The binder covers a helical surface of topoisomerase II from Vibrionaceae, possibly a single domain of the enzyme. Two stretches of the chain form this surface, which mixes aliphatic side chains with acidic residues, serines and histidines. The binder is a nanobody of 121 residues.

Target sequence: MPTVIPFPKENAQRTEDTCALTELIKEELMHLSSNEYMINCILERMKPFIASIDYDLSFDVELNDKNEEAMMELIPAVQKLQTRFDGIISDLISERILHEIHLFHIERATKM

Starting nanobody: QVQLVESGGRLVQTGGSLRLSCAASGDTDSIFLVGWFRQAPGKEREFVAAIKWNGPNTYYADSVAGRFTISRDNAKNTVALQMNSLKPEDTAIYYCAAKEPGSPYLGFGYWGQGTQVTVSS

Predicted structure:
Amino acid sequence: MPTVIPFPKENAQRTEDTCALTELIKEELMHLSSNEYMINCILERMKPFIASIDYDLSFDVELNDKNEEAMMELIPAVQKLQTRFDGIISDLISERILHEIHLFHIERATKM
Amino acid sequence: QVQLVESGGRLVQTGGSLRLSCAASGDTDSIFLVGWFRQAPGKEREFVAAIKWNGPNTYYADSVAGRFTISRDNAKNTVALQMNSLKPEDTAIYYCAAKEPGSPYLGFGYWGQGTQVTVSS
Repeated sequence: MPTVIPFPKENAQRTEDTCALTELIKEELMHLSSNEYMINCILERMKPFIASIDYDLSFDVELNDKNEEAMMELIPAVQKLQTRFDGIISDLISERILHEIHLFHIERATKM
Repeated sequence: QVQLVESGGRLVQTGGSLRLSCAASGDTDSIFLVGWFRQAPGKEREFVAAIKWNGPNTYYADSVAGRFTISRDNAKNTVALQMNSLKPEDTAIYYCAAKEPGSPYLGFGYWGQGTQVTVSS
């Protein structure tokens, strides 16, 4: 019987149109600024980045009497790795959001 | 655990300048970003500026870009906010905050007590 170890944060929920991650990023931007024009510009510029971090770390395994004990020991380690990877992606998103805010302002200052 | 202590807030006149300082202590190896936030009476807390703890990257809110400069002194484990061309709308309590690696998005987990900046007309 195949057993799938899902990534704690489901990329499948985000893959249709990246709507879930895009909306989350929009919410974070709204906590930082009320400038809707800037927020929309940043979201448009981030579309390729959001698409590039769309990933799925889940995999199928066949559980049987020979491998059940090993798989039960493996599951916590895989989940820990998935959590650490999600943290790295979260850090990249955080830094990119702040960078886009800064870049938006620089572009306006040089174009005025 | 990270402890943050702000200093330098005071009364200044419109057009004036002020430098805030934030001293970090404790487990400073666990810092990813240090930021400044501010909260005026009756308003929501707003982002002002941030700096990467182990790198040169700096970030600014639209309302302060070009007037404020964030910097870090690695030897002293301090972060400074140089505020120039101050306006009455910059009046607020300014908070230093730190974000750990891997915390959700812009979730800053450590906060100082705040320092009052008042800009008079």

Every structure and outcome here comes from computational prediction, and none from a measurement at the bench. Numbering runs sequentially along each chain and follows no antibody scheme. All changes are in the binder, and each variant is built on and compared with the working design, the best one so far. At first that is the starting nanobody, which cannot be placed on the target with confidence.

## Variant 1: T58S+Y59N

With T58S+Y59N in place, predicted binding falls. These neighbouring CDR2 changes remove a methyl group and exchange an aromatic ring for a short amide. Neither design has a dependable pose, so the loss cannot be traced to a contact or to either change. We keep the starting design.

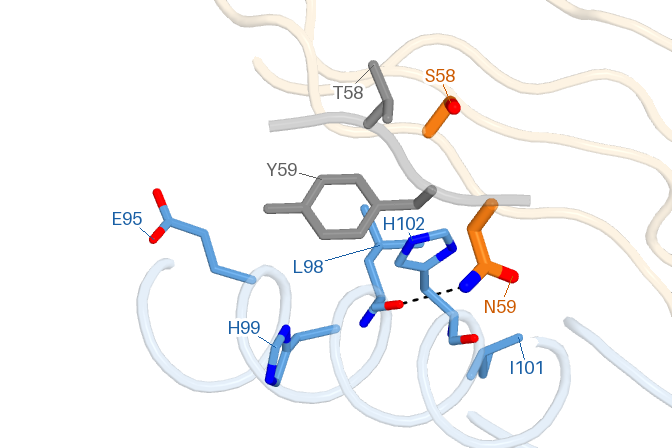
T58S+Y59N, with old side chains in gray, new ones in orange and target residues, including E95, L98 and H102, in blue. The close-ups each come from a single predicted structure, whose polar contacts are dashed; the text counts only contacts that most of the models share.

## Variant 2: T58V

T58V likely makes the binder neither tighter nor looser than the working design. Valine keeps threonine's branched shape but has a methyl in place of the hydroxyl. The pose remains uncertain, and we can only infer that this CDR2 hydroxyl matters little here. T58 stays.

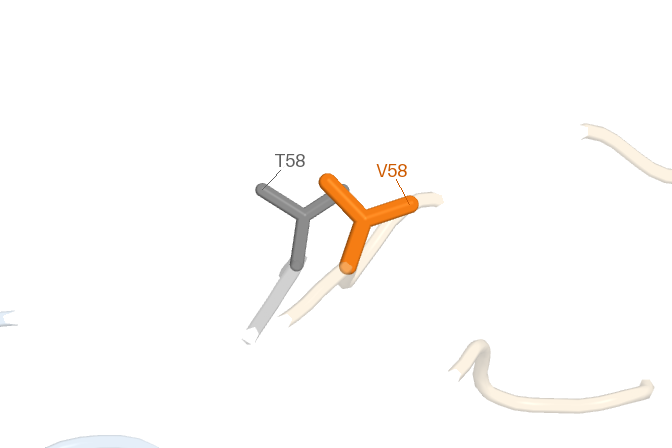
T58V, with no target residue near enough to be drawn.

## Variant 3: F32V

The F32V variant's modelled grip on the target is looser than before. A large aromatic side chain in CDR1 becomes a small branched one. The ring may offer useful surface, but without a reliable complex that is a guess. The change is dropped.

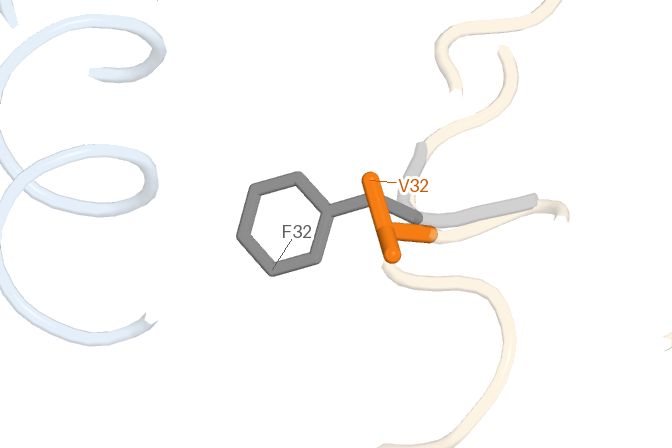
F32V, with the old binder laid onto the new pose and no target residue within drawing range.

## Variant 4: F32R

Under F32R, predicted affinity for the target goes down. Arginine restores bulk at this CDR1 position and adds positive charge, yet the binder still finds no settled placement. Both replacements fare worse than phenylalanine, which hints at a preference for the ring, and we keep it.

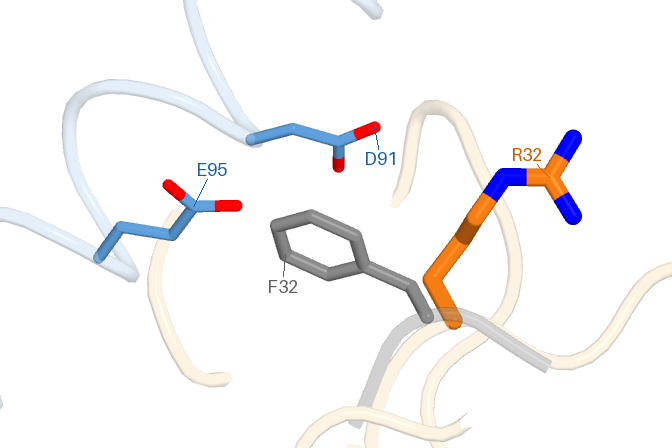
F32R beside target residues D91 and E95.

## Variant 5: Y59N

Next is Y59N alone, and relative to the working design, computed binding deteriorates. There are again no trustworthy contacts to read. Losing this CDR2 tyrosine is costly by itself, so it could account for the first variant's result. Y59 is retained.

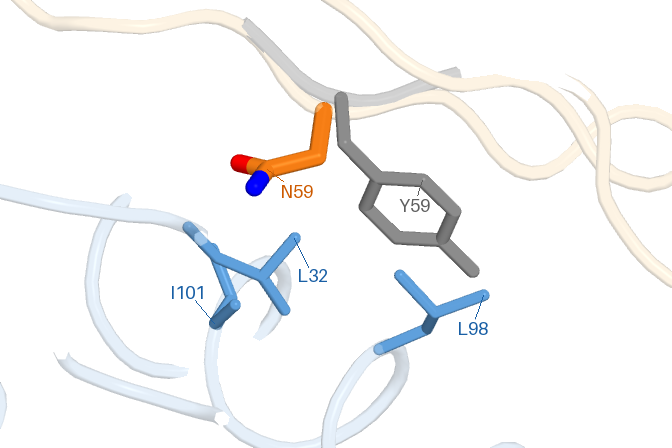
Y59N near target residues L32, L98 and I101, with the old binder laid onto the new pose.

## Variant 6: P104V

For P104V, the predicted result is a large gain in binding over the working design. The nanobody now takes up a well-defined pose, with V104 in CDR3 resting against target D86. Nearby, the binder's backbone hydrogen-bonds to target S90 and D91.

Proline restricts the main chain and lacks an amide hydrogen. Removing it plausibly lets CDR3 settle along the helix, which may matter more than the valine contact itself. This variant becomes the working design.

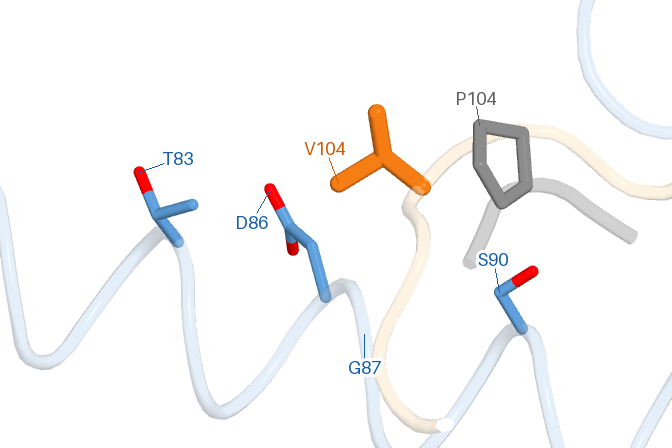
P104V with target residues T83, D86, G87 and S90.

## Variant 7: F32P+Y105L+F108Y

With F32P+Y105L+F108Y in place, predicted binding falls sharply, and the pose becomes uncertain again. In the working design, binder F32 lies against target D91 and E95, the backbone of Y105 hydrogen-bonds to target S90, and F108 has no consistent partner. Proline removes the CDR1 ring and may distort that loop, though the two CDR3 changes could also be responsible. None is kept.

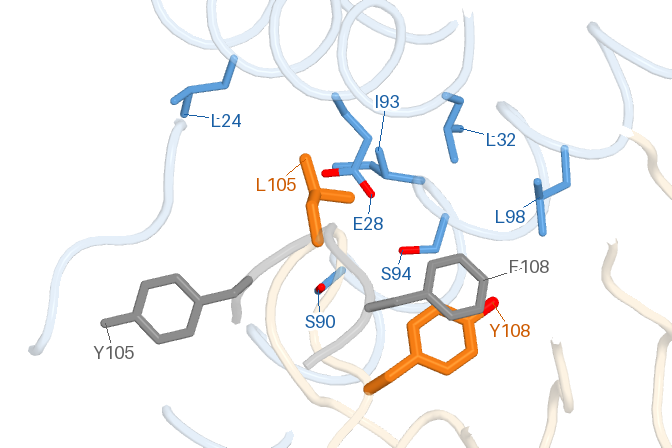
Y105L and F108Y from this variant, with target residues including E28, S90, S94 and L98.

## Variant 8: G102A+S103D+F108K

G102A+S103D+F108K likely makes the binder much looser than the working design. The backbones of binder G102 and S103 had hydrogen-bonded to target D91 and S90, respectively, and the variant cannot be placed reliably. Even alanine's methyl could disturb a glycine turn so close to the helix, but the charges added at 103 and 108 prevent a firm assignment. The working design stands.

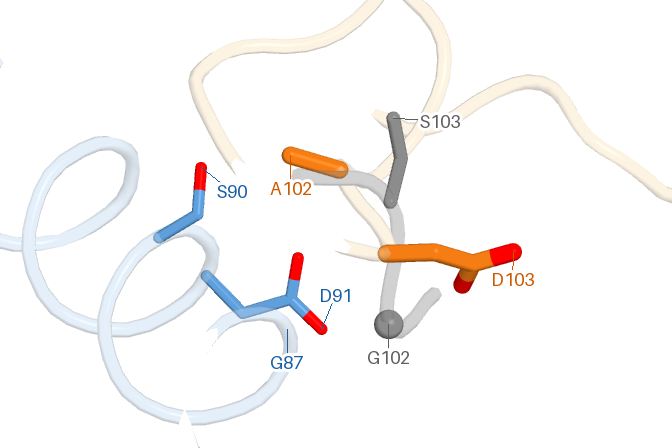
G102A and S103D from this variant, beside target residues G87, S90 and D91.

## Variant 9: L33F+K99R+S103D

The L33F+K99R+S103D variant's predicted grip on the target is tighter than before. In CDR1, L33 reached target L98, whereas the broader F33 also covers target E95. In CDR3, K99 simply leaned on target S94. R99 keeps that contact, forms a salt bridge with target D91 and hydrogen-bonds to the backbone of S90, as suits a guanidinium group that can donate in several directions.

D103 gives up serine's backbone bond to target S90 and only grazes G87, S90 and D91. The new contacts at 33 and 99 may outweigh that loss, although this variant cannot apportion the credit. All three changes are carried forward.

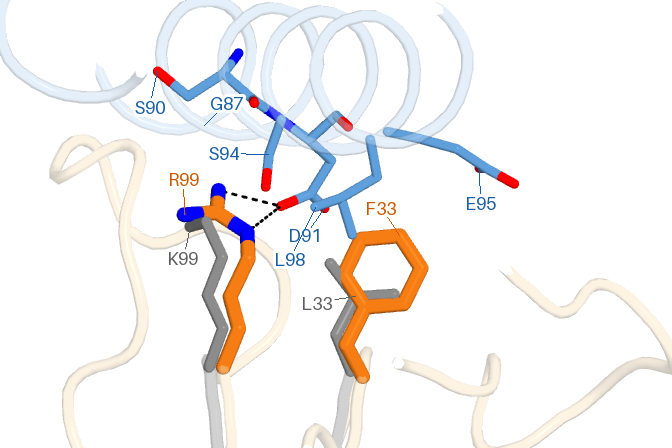
L33F and K99R from this variant, with target residues including S90, D91, S94, E95 and L98.

## Variant 10: V104G+L106G

Under V104G+L106G, predicted affinity goes down steeply, and no reliable pose survives. Binder V104 had touched target D86 and made a backbone hydrogen bond to S90. Binder L106 had nestled among target L24, I25, E28, S90 and I93, a largely hydrophobic site spanning both stretches of the surface. The glycines probably leave that site empty and also make CDR3 floppier. Both are discarded.

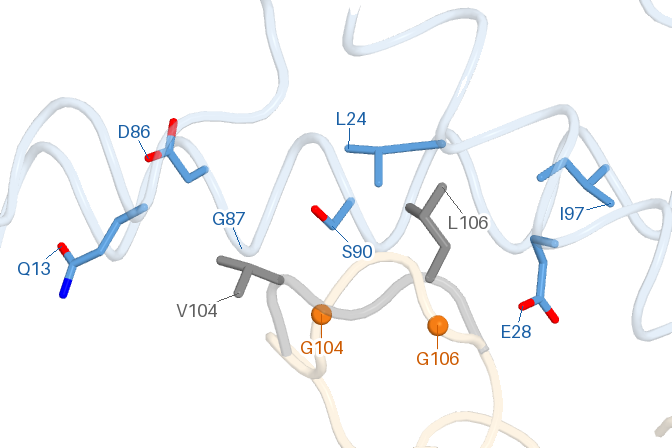
V104G+L106G laid onto the earlier design's pose, with target residues including L24, E28, D86 and S90.

## Variant 11: F32W+R99V

Next comes F32W+R99V, and computed binding deteriorates badly. The binder no longer has a defined position on the target. Valine cannot reproduce R99's salt bridge to target D91 or its hydrogen bond to S90, while tryptophan may crowd the spot where F32 meets D91. Both changes disturb the same area, so either could contribute, and we keep neither.

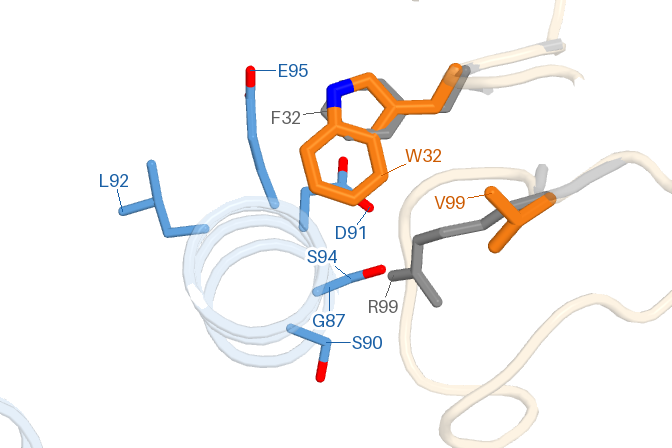
F32W+R99V laid onto the earlier design's pose, near target residues including S90, D91, S94 and E95.

## Variant 12: R99K

For R99K, the predicted result is a loss of binding relative to the working design. Lysine still touches target S94 but loses the D91 salt bridge and the bond to the S90 backbone. Binder D103 gains a backbone bond to S90, while binder F47 loses contact with target I101, and binder Y59 with target E95 and H102.

This reversal isolates the value of arginine. Positive charge alone seems insufficient, and the reach and geometry of the guanidinium probably help seat the wider interface. R99 stays.

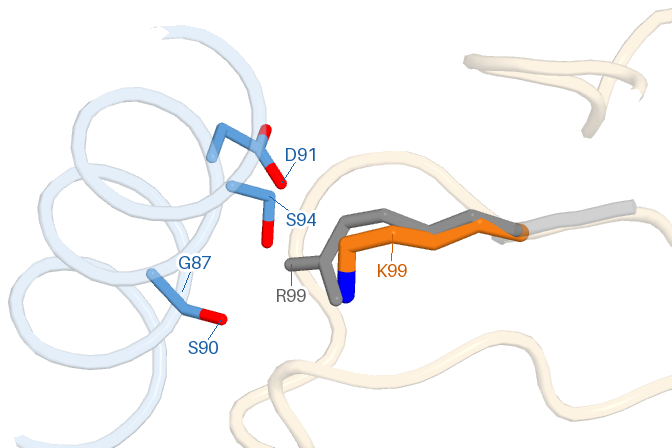
R99K with target residues G87, S90, D91 and S94.

## Variant 13: P101R+Y105R

With P101R+Y105R in place, predicted binding rises. Neither new CDR3 arginine engages the target closely. R101 only brushes target D91, as proline did, and position 105 trades glancing contacts with target E28 and H31 for equally light ones with S90 and S94. The clear addition is a backbone hydrogen bond from binder G107 to target S94.

The direct contacts do not explain the gain. A resettled loop or general attraction to an acidic surface might, but we cannot separate the two changes. Both enter the working design.

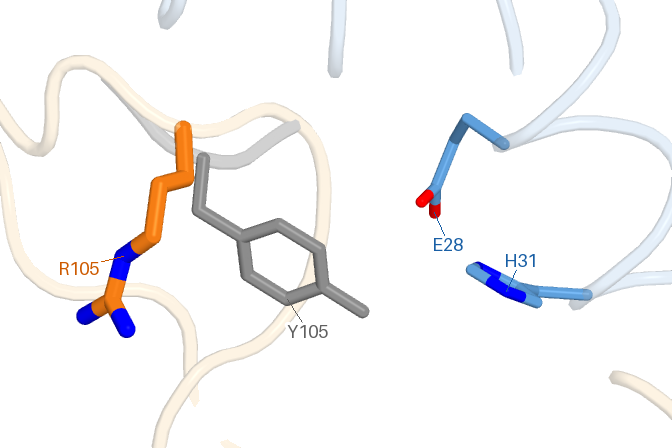
Y105R from this variant, with target residues E28 and H31.

## Variant 14: F108G

F108G likely makes the binder looser than the working design. By now this CDR3 ring sits against target L98, and glycine has nothing to put there. Binder F33 also loses target E95, and the backbone bonds from binder Y60 to target H102 and from G107 to S94 disappear. Binder L106 picks up a backbone bond to S94 instead. The ring probably both covers the leucine and braces its neighbours, so F108 is retained.

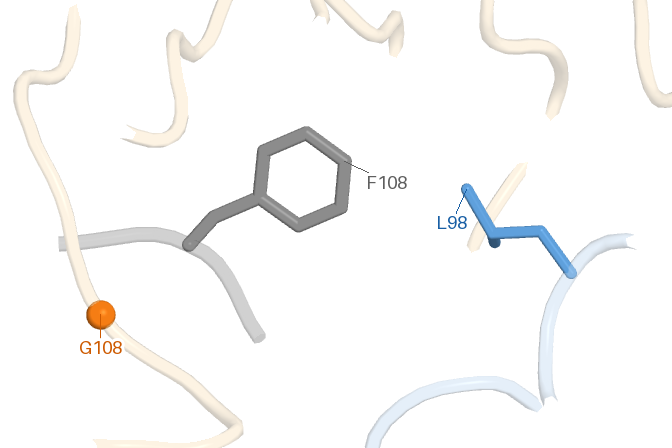
F108G beside target residue L98.

## Variant 15: F33L+D103Y

The F33L+D103Y variant's modelled grip is about as tight as before. L33 keeps target E95 and L98 but no longer reaches S94, and Y103 skims target G87, S90 and D91 just as aspartate did. Binder F32 gains contact with E95, while V104 loses D86. Unless opposing effects cancel, either hydrophobic residue serves at 33 and position 103 is permissive. The working design is unchanged.

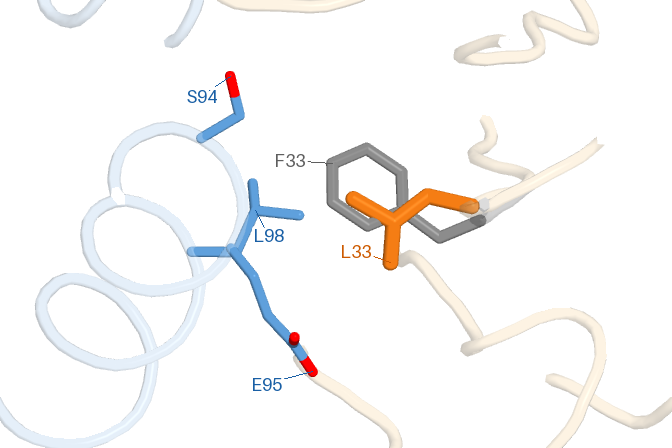
F33L from this variant, with target residues S94, E95 and L98.

## Variant 16: F32Y+R105N+F108W

Under F32Y+R105N+F108W, predicted affinity holds steady. Y32 stays against target D91 and adds a hydrogen bond to E95, W108 covers target L98 as phenylalanine did, and N105 has only a faint contact with S90. The backbone bond to target S94 passes from binder G107 to L106.

The aromatic replacements appear to preserve the existing packing. The extra hydrogen bond brings no net benefit in this combination, perhaps because an exposed glutamate is already well served by water. These changes are not adopted.

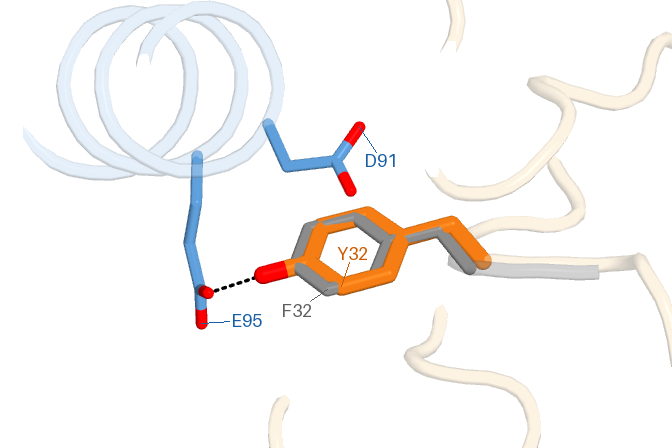
F32Y from this variant, with target residues D91 and E95.

## Variant 17: V104A

Next is V104A, and computed binding persists essentially unchanged. Alanine loses the contact with target D86 but keeps the backbone hydrogen bond to S90. This suggests that the large gain from P104V came mainly from removing proline. It also points to the missing L106, or to glycine's flexibility, as the trouble in variant 10. V104 remains.

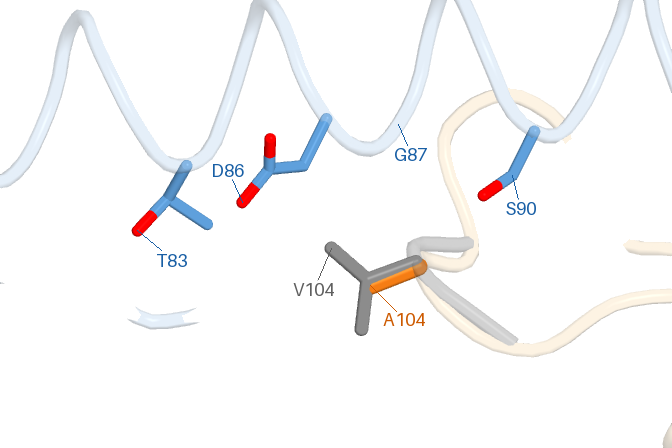
V104A with target residues T83, D86, G87 and S90.

## Variant 18: F32R+A50I

For F32R+A50I, the predicted result is weaker binding than the working design's. Locally both changes look attractive. R32 keeps target D91 and forms a salt bridge with E95, while I50 in CDR2 presses against target L98, which alanine hardly reached.

Elsewhere, binder F33 loses target S94, and framework residue F47 loses both its contact with target L98 and its main-chain hydrogen bond with target L32. Isoleucine may wedge the surfaces apart, but F32R was also unfavourable alone in the starting design, so the cause is unresolved. Neither is kept.

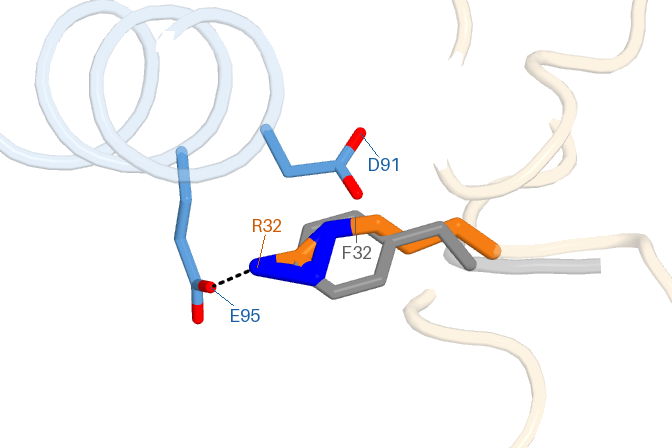
F32R from this variant, with target residues D91 and E95.

## Variant 19: R105Y+L106N

With R105Y+L106N in place, predicted binding falls a long way. Y105 makes no lasting contact, where arginine had only light ones. N106 withdraws from leucine's site among target L24, I25, S90 and I93, and merely brushes E28. Further off, binder F33, F47 and Y59 lose target S94, I101 and H102, respectively.

Tyrosine at 105 was compatible with a defined pose earlier, so the likelier cause is a polar amide at a hydrophobic site, though the pair does not prove it. Both changes are rejected.

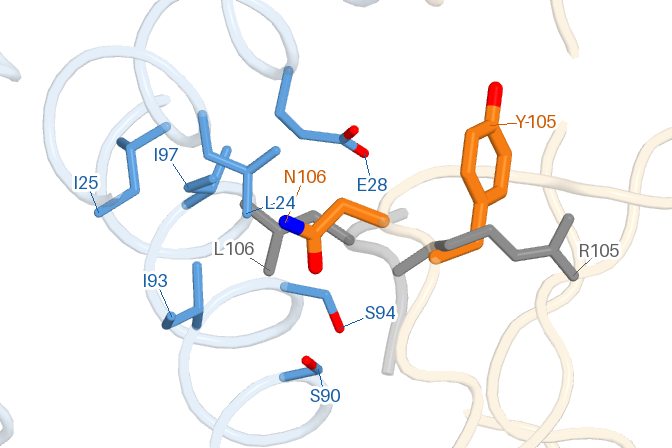
R105Y+L106N with target residues including L24, I25, E28, S90 and I93.

## What the target wants

The best design overall is variant 13, which carries L33F+K99R+P101R+S103D+P104V+Y105R. It has a confident modelled interface and is predicted to bind far better than the start.

Final nanobody: QVQLVESGGRLVQTGGSLRLSCAASGDTDSIFFVGWFRQAPGKEREFVAAIKWNGPNTYYADSVAGRFTISRDNAKNTVALQMNSLKPEDTAIYYCAARERGDVRLGFGYWGQGTQVTVSS

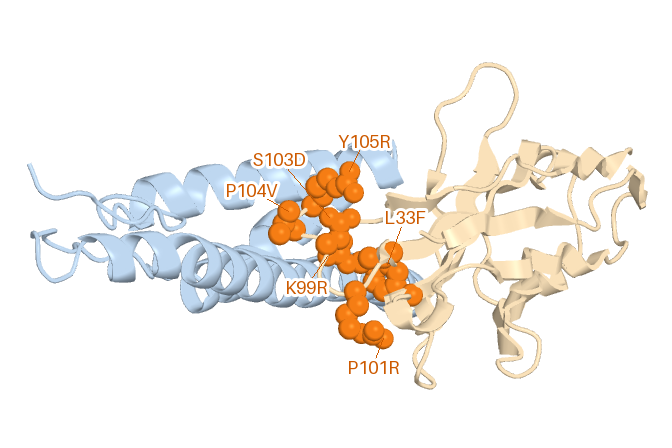
The whole final complex, with the target in pale blue, the binder in pale orange and side chains that differ from the start as orange spheres.

The predictions favor a CDR3 whose backbone lies along the target helix, with binder G102 hydrogen-bonded to target D91, V104 to S90 and G107 to S94. Position 104 does well with valine or alanine in place of proline. Position 99 prefers arginine, which engages target S90, D91 and S94 more fully than lysine does. Position 106 appears to need a hydrophobic side chain such as leucine for the site lined by target L24, I25 and I93.

Around target L98, the models favor an aromatic ring at binder 108 and leucine or phenylalanine at 33. Binder 32 suits phenylalanine or tyrosine against target D91. In CDR2, Y59 is worth keeping, since it spans target E95, L98, H99 and H102, while binder K52 and N57 make polar bonds to E95. The framework contributes too, with binder F37 and F47 against target L32, Y60 against H102, and D62 and A65 against H105, although none of these was varied. Binder positions 103 and 105 look more forgiving.

The things to avoid are proline at 104, glycine at 108, lysine at 99, asparagine at 59, and valine or arginine at 32. Glycine or asparagine at 106 and alanine at 102 are also suspect, though each was tried only alongside other changes. An added salt bridge or hydrogen bond does not guarantee better predicted binding, and it has to be weighed against whatever the rest of the interface gives up.